The target is a bacterial DUF721 domain-containing protein: MGRESRACAVSDLESIRGIIDTALGRWGVGHVGAFVKLSENWSMIAGEQWAKHARPLLLRRAVLTVEASPAAASILRYSVGDLLRALDREIGEGVVTEVRIQLAGQGRSTG

The starting antibody Fv, with its heavy chain (HC) and light chain (LC) each numbered sequentially, is: VH: EVQLQESGAELMKPGASVKISCKATGYVSPNFAVEWIKQRPGHSLEWIGEIMTGRGKLYYNEKVKGKVTFTADASSNTAYMQLSSLTSEDSAVYYCARYQGGKVYWGQGTTLTVSS VL: DIELTQSPATLSVTPGDSVSLSCRASQSVSNSLHWYQQKSHESPRLLIKYTSTLMSGIPSRFSGSGSGTDFTLSINSVETEDFGVYFCQQLFKLPYTFGGGTKLDIK

Here is the predicted structure of the unmutated complex.
Amino acid sequence: MGRESRACAVSDLESIRGIIDTALGRWGVGHVGAFVKLSENWSMIAGEQWAKHARPLLLRRAVLTVEASPAAASILRYSVGDLLRALDREIGEGVVTEVRIQLAGQGRSTG
Amino acid sequence: EVQLQESGAELMKPGASVKISCKATGYVSPNFAVEWIKQRPGHSLEWIGEIMTGRGKLYYNEKVKGKVTFTADASSNTAYMQLSSLTSEDSAVYYCARYQGGKVYWGQGTTLTVSS
Amino acid sequence: DIELTQSPATLSVTPGDSVSLSCRASQSVSNSLHWYQQKSHESPRLLIKYTSTLMSGIPSRFSGSGSGTDFTLSINSVETEDFGVYFCQQLFKLPYTFGGGTKLDIK
């Protein structure tokens, strides 16, 4: 385990620097590995309501973006606290500090 | 490996106060939640509440409101639970627990005996 | 508060028997139902998380099933080391309540 990685810009990450620097340096995969683990285990971690009505899109700077319909989003936002607690338990404390719900239809191809 | 060490057993008189500590050692994440659980002899586990240091939040089970106070010292990775106005109903084993990396770690338990 | 009702309260068995322990929730807890084993004078040990996910190091004779309000912990061919008290806990909604426990005794 001789591979090291360091946080990129100190000023941009200073408020969460200790958590991110430690995770990136010790895990070697950082936020990409966390998102992969989260995505592969989404049903288990998030539960039926989130799994049925939302899908994880990306994790960036401790913000998890999920996609849901407007109807689902209006209900799911009241469960964000519960999701964050589950994510702390399964992925790591502070790896996800915020959940952002992107409404379905935005960013979609109208193929 | 994370290890949780609780303070030692306590023998207290009614009306007193006691502070139980839970020190985390090993590879400990800087933001953490500590859960507190009570178990009276011959009874089930009773969830008391949690302190979430990274989110600056506390939650007390309504059944213990006014009885317990949670604090923490991040520099020493130690969480505390203070019980006040002790009665014989507070006699129990008190556990701390912590989730990290999809696992849960338990302290060894602190036996509190309240007796005149 | 979400109540968890465990049954039976006590179950006496001979090593080699297969058993099922029930945990019933007063309202849906989705899949966020978790099983602990507690032996005399020890801290609880997590056996199964999220209904059916067996924790590392737990023998494969343990399994979990169910959803919503009805959950089962199964032990296939009980061994003498399995006696103790089994608790379910929900982590779906605060406060994170436990069931009353099922004591597994060796006959």
């Amino acid at each position: 385990m001789g591979r090291e990685s360091r946080a990129c810009a100190v000023s941009d990450l200073e408020s969460i620097r200790g958590i991110i620097d430690t995770a990136l340096g010790r895990w070697g995969v950082g936020h990409v590995g966390a998102f992969v683990k989260l995505s592969e285990n989404w049903s288990m971690i998030a539960g039926e309501q989130w799994a049925k009505h939302a899908r994880p899109l990306l994790l960036r700077r401790a913000v998890l973006t999920v996609e849901a319909s407007p109807a689902a989003a209006s209900i799911l936002r009241y469960s964000v606290g519960d999701l964050l607690r589950a994510l702390d338990r399964e992925i790591g404390e502070g790896v996800v500090t915020e959940v952002r719900i992107q409404l379905a239809g935005q960013g979609r191809s109208t193929g | 490996e994370v290890q949780l060490q609780e303070s030692g057993a306590e023998l207290m008189k009614p009306g007193a106060s006691v502070k139980i500590s839970c020190k985390a050692t090993g590879y400990v994440s800087p933001n953490f939640a500590v859960e507190w659980i009570k178990q009276r002899p011959g009874h089930s586990l009773e969830w008391i509440g949690e302190i979430m240091t990274g989110r600056g939040k506390l939650y007390y089970n309504e059944k213990v409101k006014g009885k317990v106070t949670f604090t923490a010292d991040a520099s020493s990775n130690t969480a505390y639970m203070q019980l006040s106005s002790l009665t014989s109903e507070d006699s129990a084993v008190y556990y701390c627990a912590r989730y990290q990396g999809g696992k849960v770690y338990w302290g060894q338990g602190t036996t509190l005996t309240v007796s005149s | 508060d979400i109540e968890l009702t465990q049954s039976p309260a006590t179950l006496s068995v001979t090593p080699g028997d297969s058993v099922s322990l029930s945990c019933r929730a007063s309202q849906s807890v989705s899949n966020s139902l978790h099983w602990y084993q507690q032996k005399s004078h020890e801290s609880p040990r997590l056996l199964i998380k999220y209904t059916s996910t067996l924790m590392s190091g737990i023998p494969s004779r343990f399994s979990g099933s169910g959803s919503g309000t009805d959950f089962t912990l199964s032990i296939n061919s009980v061994e003498t080391e399995d006696f103790g008290v089994y608790f379910c806990q929900q982590l779906f909604k605060l406060p994170y309540t436990f069931g009353g426990g099922t004591k597994l005794d060796i006959k």

All structures and binding effects here are computed by a model rather than measured.

## Round 1

What happens when HC Arg98Lys is paired with LC Ser30Phe?

Predicted affinity is far lower, and no reliable complex emerges. HC Arg98 originally forms a salt bridge with target Glu93, while LC Ser30 hydrogen-bonds to the target's Glu48 backbone. Lysine keeps the charge but has less reach, and phenylalanine replaces a small hydroxyl with a bulky ring. Either could be responsible.

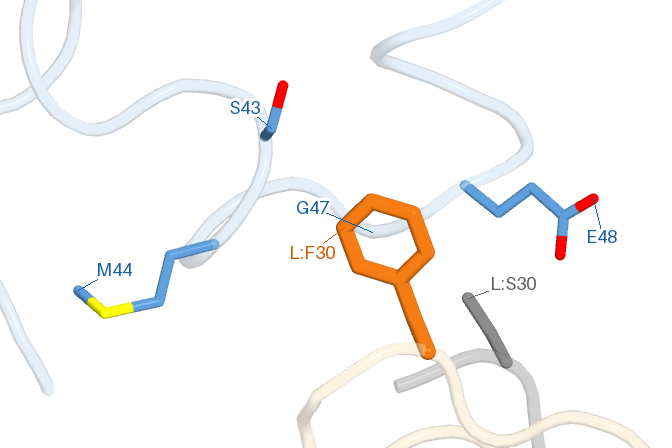
LC Ser30Phe near target Met44 and Glu48, with the old side chain gray, the new one orange and target residues blue. In every panel, a dashed line is a polar contact in that particular model; only those that persist from model to model count as bonds in the text.

## Round 2

How does HC Tyr99Lys with LC Leu94Val fare?

The pair is predicted to be severely damaging, leaving the binding mode uncertain. In the parent sequence, HC Tyr99 lies against target Arg89, whereas LC Leu94 only grazes target Arg85. Replacing an aromatic ring with a positive charge beside arginine is the likelier problem.

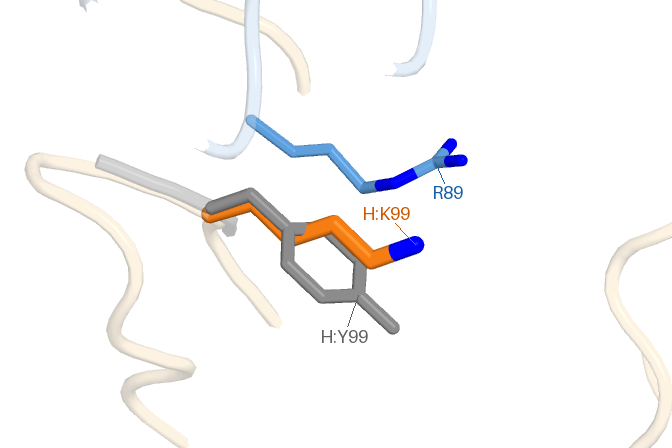
HC Tyr99Lys and target Arg89, overlaid on the parent's pose.

## Round 3

What follows from HC Lys103Asp and LC Tyr50Asn?

This variant is predicted to bind much more weakly and has no dependable pose. HC Lys103 makes no lasting target contact, but LC Tyr50 covers target Met44 and Glu90 and hydrogen-bonds to the latter. Asparagine probably cannot span that surface.

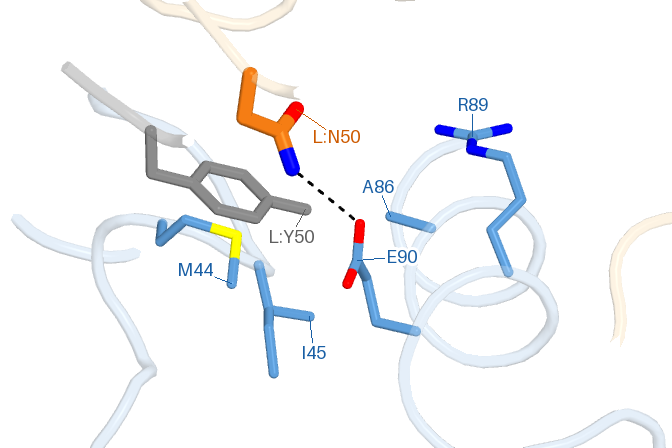
LC Tyr50Asn with target Met44, Ile45 and Glu90.

## Round 4

What do HC Ala33Ile and HC Gly101Asn do together?

They are predicted to boost binding greatly, and this becomes the parent sequence. HC position 33 exchanges a backbone hydrogen bond to target Glu93 for packing against target Asp88, while HC position 101 still only skims the surface.

The pose shifts: HC Met52 also reaches target Asp88, and HC Arg55 and LC Leu91 gain backbone hydrogen bonds with target Glu93 and Arg89, respectively. Contacts with target Arg26 and Leu84 are lost. The branched side chain may seat the loops better, though neither substitution is tested alone.

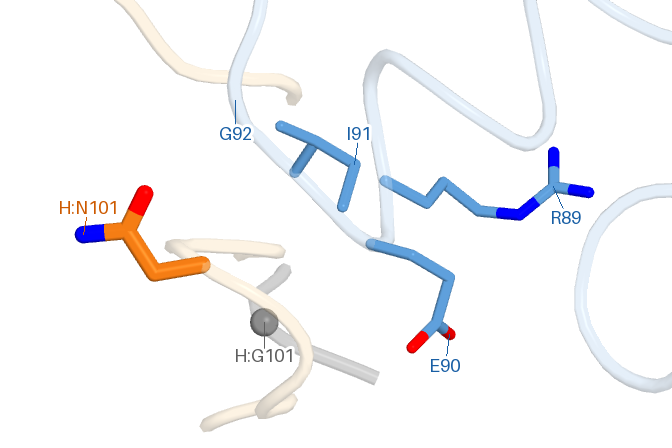
HC Gly101Asn beside target Arg89, Glu90, Ile91 and Gly92.

## Round 5

How does the model respond to HC Ser29Asp plus LC Tyr50Arg?

Predicted affinity is much lower. HC position 29 stays clear of the target. LC Arg50 forms a salt bridge with target Glu90 but loses tyrosine's contact with target Ile45. The binder shifts, gaining salt bridges to target Arg89 while losing LC hydrogen bonds to that residue and to the target's Met44 backbone. Charge pairing seems a poor substitute for the ring's fit.

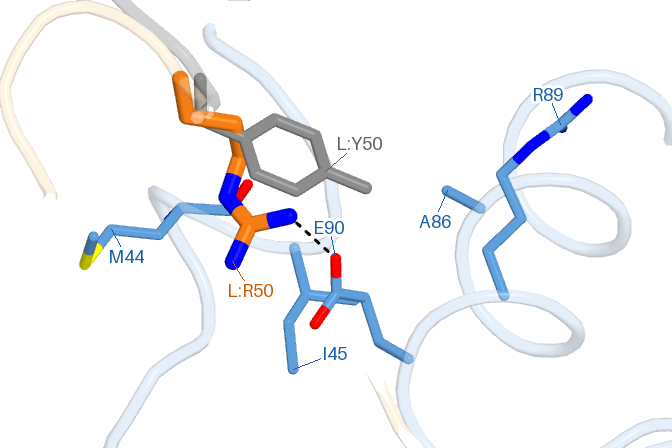
LC Tyr50Arg with target Met44, Ile45 and Glu90.

## Round 6

What comes of HC Phe32Gln with LC Leu91Met?

The combination is predicted to be advantageous and is carried forward. LC Met91 still rests on target Arg89, without leucine's backbone hydrogen bond, and HC position 32 loses its own to target Glu93. As the pose adjusts, HC Asn31 and Ile33 pick up Glu93 instead. Flexible methionine may suit the long arginine side chain, but the contacts do not clearly explain the gain.

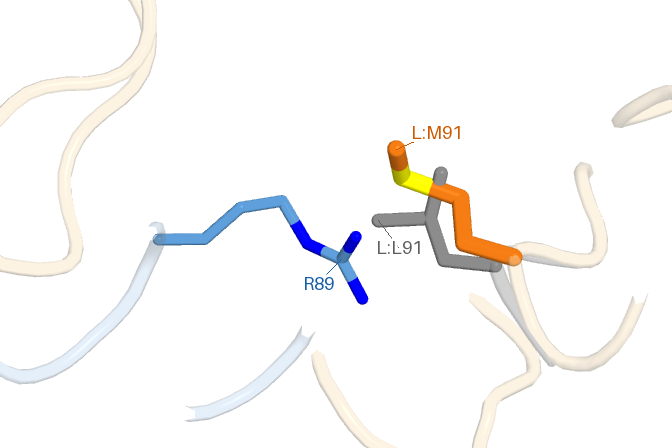
LC Leu91Met and target Arg89.

## Round 7

What is the effect of HC Ile33Val and HC Met52His?

The design is predicted to bind more tightly and becomes the parent sequence. HC Val33 keeps target Asp88 and Glu93 but releases Arg89. HC His52 retains methionine's packing on target Asp88 and Glu93, extends to Arg85 and hydrogen-bonds to Asp88. HC Tyr59 now meets target Arg85 too. A polar ring plausibly suits this charged patch, with valine perhaps making room.

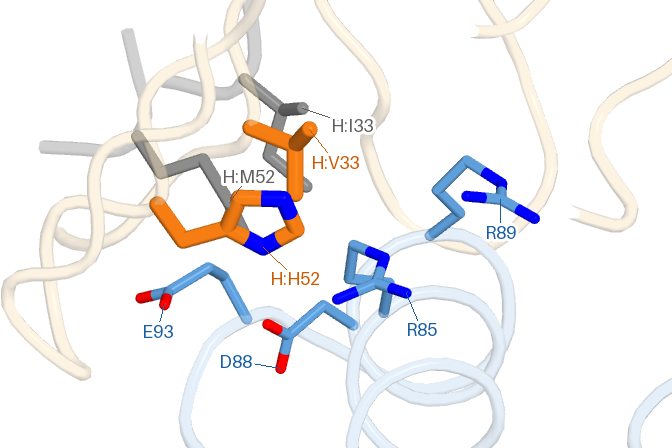
HC Met52His and Ile33Val with target Arg85, Asp88, Arg89 and Glu93.

## Round 8

Where do HC Tyr99Trp and LC Tyr50Thr lead?

They are predicted to diminish binding. Tryptophan preserves contact with target Arg89, but threonine reaches only target Met44, giving up Ile45 and Glu90. LC Asn31 also loses its hydrogen bond to the target's Met44 backbone. The reduced LC coverage is the more evident cost.

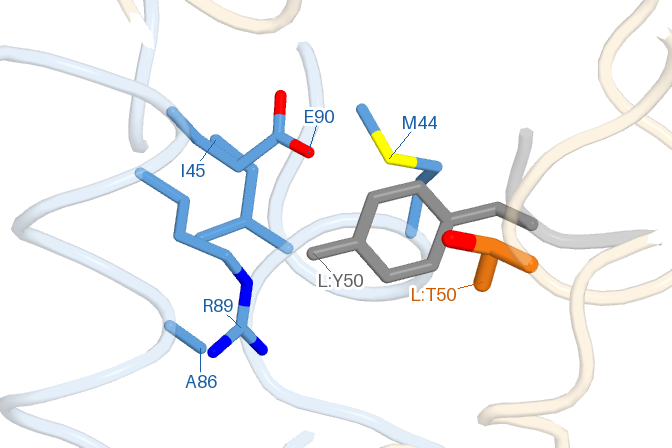
LC Tyr50Thr with target Met44, Ile45 and Glu90.

## Round 9

What if HC Gly102Tyr accompanies LC Ser30Leu?

Much weaker binding is predicted. HC Tyr102 touches target Lys37, Asn41, Met44, Ile45 and Glu90, but glycine's backbone hydrogen bond with target Arg89 disappears. LC Leu30 trades a hydrogen bond to the target's Glu48 backbone for contact with target Gln49. The pose moves and LC Tyr50 leaves target Glu90, suggesting that added bulk displaces a better arrangement.

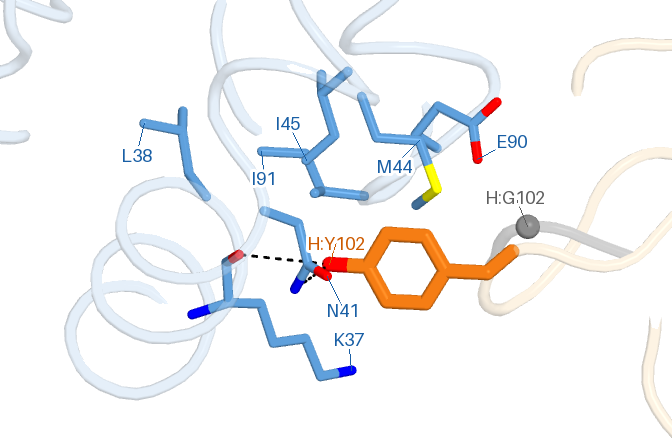
HC Gly102Tyr among target Lys37, Asn41, Met44, Ile45 and Glu90.

## Round 10

How do HC Gln32Phe and LC Lys93Ser compare with the parent sequence?

They are predicted to be tolerated, with essentially no change, and are not adopted. Either residue at HC position 32 only brushes target Glu93. Serine gives up lysine's salt bridge to target Asp82, so that bridge appears dispensable unless phenylalanine compensates.

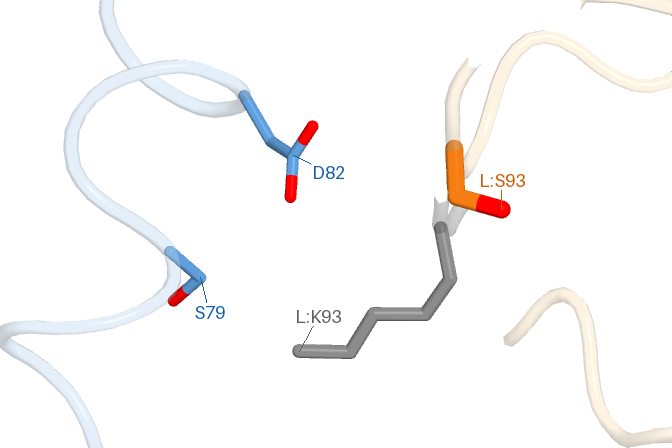
LC Lys93Ser near target Ser79 and Asp82.

## Round 11

And what about HC Gln32Asn with LC Lys93Asn?

Here predicted affinity is lower. HC Asn32 remains marginal, and LC Asn93 replaces the salt bridge to target Asp82 with a hydrogen bond. Since serine was tolerated and new polar contacts appear elsewhere, the contacts leave this decline unexplained.

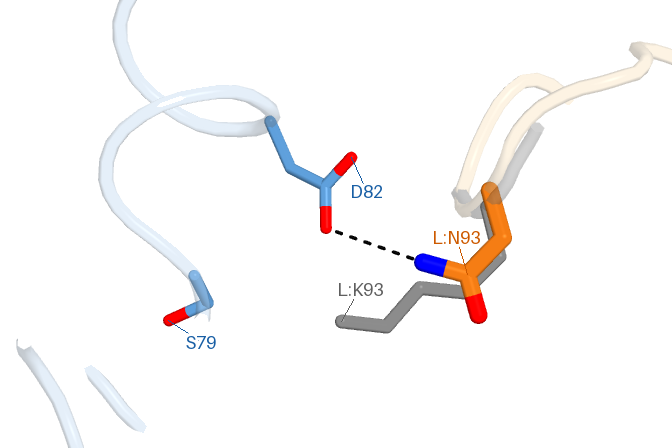
LC Lys93Asn near target Ser79 and Asp82.

## Round 12

What results from HC Gln32His and LC Lys49Val?

These substitutions are predicted to be highly damaging, and the model cannot place the binder reliably. HC Gln32 has little contact to lose, but framework residue LC Lys49 forms a salt bridge with target Glu90. Valine cannot supply that charge, making it the stronger suspect.

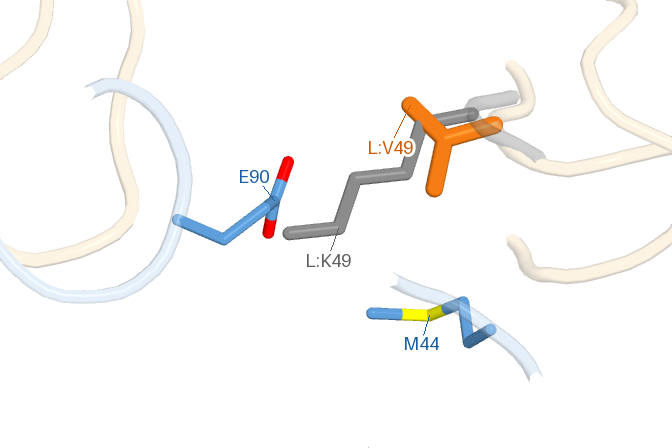
LC Lys49Val with target Met44 and Glu90, overlaid on the parent's pose.

## Round 13

How does HC Thr53Asp combine with HC Tyr99Lys?

The pair is predicted to diminish binding sharply. In a shifted pose, HC Asp53 gains a backbone hydrogen bond with target Glu93 but sits near target Glu14. HC Lys99 takes tyrosine's place against target Arg89. Both bring like charges together, so repulsion is a plausible cause.

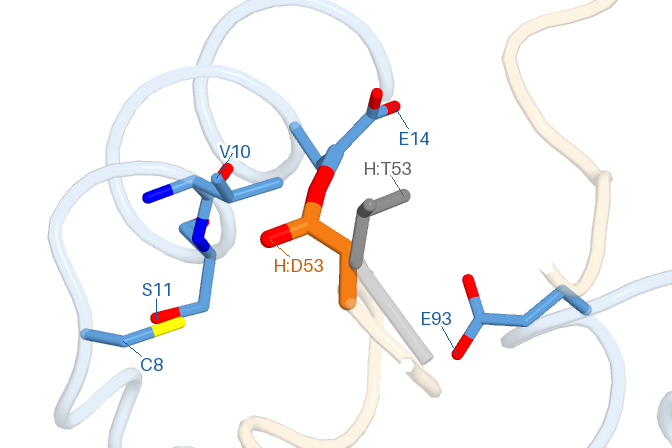
HC Thr53Asp near target Glu14 and Glu93, with the parent overlaid on the new pose.

## Round 14

What do HC His52Gln and HC Tyr99Ser bring?

Predicted affinity falls steeply. HC Gln52 keeps only target Glu93, losing histidine's contacts with Arg85 and Asp88, including the hydrogen bond. HC Ser99 still touches target Arg89 but offers little surface, and LC Tyr96 loses its hydrogen bond to target Arg85. Removing both rings probably leaves this helix poorly covered.

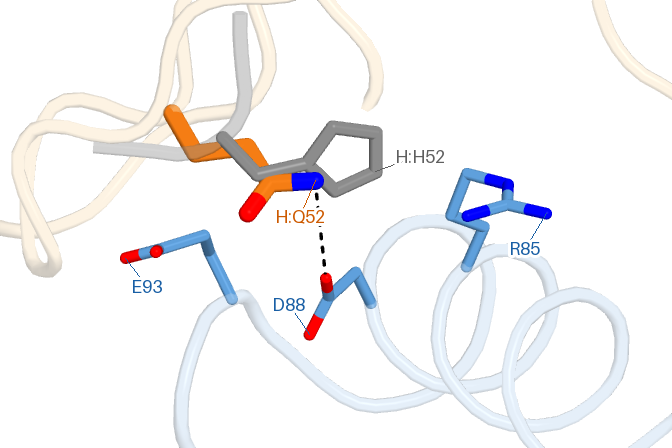
HC His52Gln with target Arg85, Asp88 and Glu93.

## Round 15

What happens with HC Glu50Asp and HC Arg55Gln?

The variant is predicted to bind far more weakly, with no trustworthy pose. HC Glu50 hardly meets target Arg85. HC Arg55, however, lies along target Leu84 and Thr97 and forms a salt bridge with Asp88. Shorter, neutral glutamine is unlikely to do both jobs.

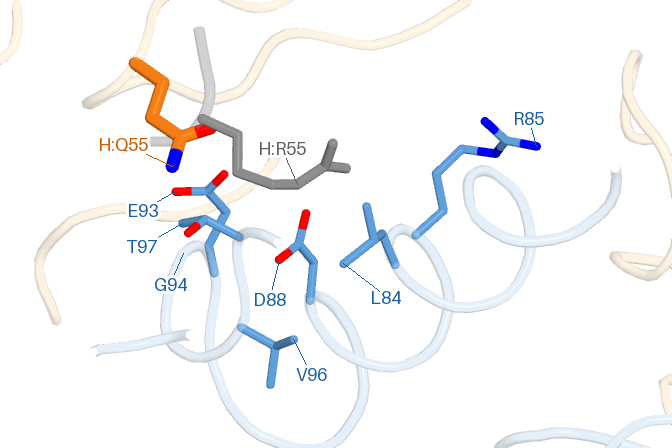
HC Arg55Gln with target Leu84, Asp88 and Thr97, overlaid on the parent's pose.

## Round 16

How do LC Tyr50Pro and LC Leu94Val perform?

They are predicted to be strongly damaging. Valine maintains contact with target Arg85, but proline scarcely reaches target Met44 and abandons Ile45 and Glu90. The pose shifts, and LC Asn31 loses its hydrogen bond to the target's Met44 backbone. Losing the tyrosine again seems the main cost.

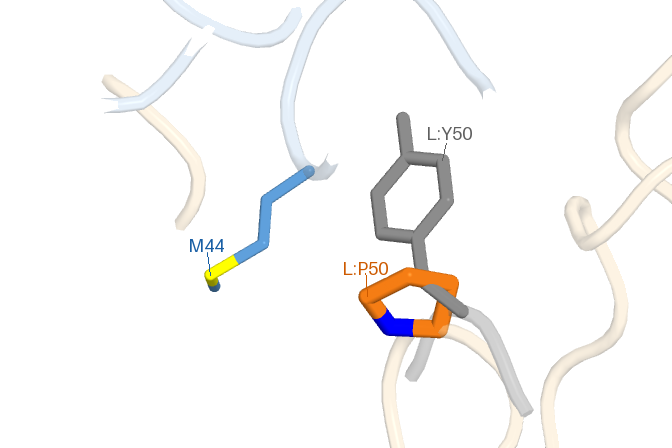
LC Tyr50Pro and target Met44, with the parent overlaid on the new pose.

## The final design

The best design comes from round 7, and its predicted affinity is far higher than at the start. It carries HC Phe32Gln, Ala33Val, Met52His and Gly101Asn, plus LC Leu91Met: VH: EVQLQESGAELMKPGASVKISCKATGYVSPNQVVEWIKQRPGHSLEWIGEIHTGRGKLYYNEKVKGKVTFTADASSNTAYMQLSSLTSEDSAVYYCARYQNGKVYWGQGTTLTVSS VL: DIELTQSPATLSVTPGDSVSLSCRASQSVSNSLHWYQQKSHESPRLLIKYTSTLMSGIPSRFSGSGSGTDFTLSINSVETEDFGVYFCQQMFKLPYTFGGGTKLDIK

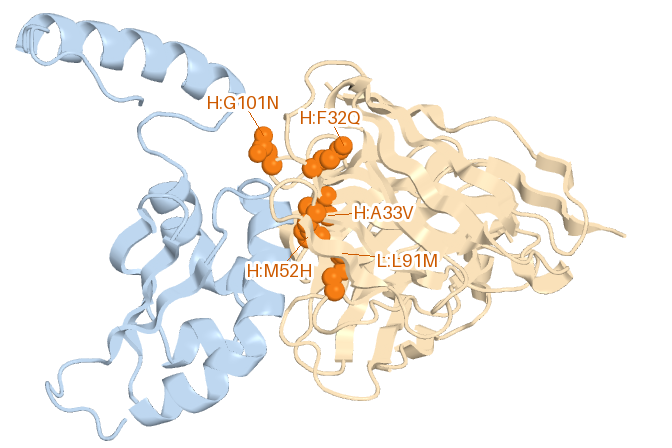
The final complex, with the target pale blue, the binder pale orange and side chains that differ from the start as orange spheres.

## What the target wants

The predicted interface centers on target Arg85, Asp88, Arg89, Glu90 and Glu93, with Met44 and Ile45 alongside. Because substitutions came in pairs, individual preferences are inferences.

Around target Asp88, the predictions favor a branched hydrophobic residue at HC 33, a hydrogen-bonding histidine at HC 52 and a long, positive arginine at HC 55. Against target Arg89, they favor tyrosine at HC 99, methionine at LC 91 and glycine at HC 102, where the backbone makes the hydrogen bond. Target Glu90 is best served by lysine at LC 49 and tyrosine at LC 50, whose ring also covers target Met44 and Ile45. The salt bridge from LC 93 to target Asp82 looks less important.

The predictions disfavor replacing either tyrosine, adding bulk at HC 102 or LC 30, removing the positive charge at HC 55 or LC 49, and placing like charges near target Arg89 or Glu14. New contacts seem to offer little when they disturb this fit.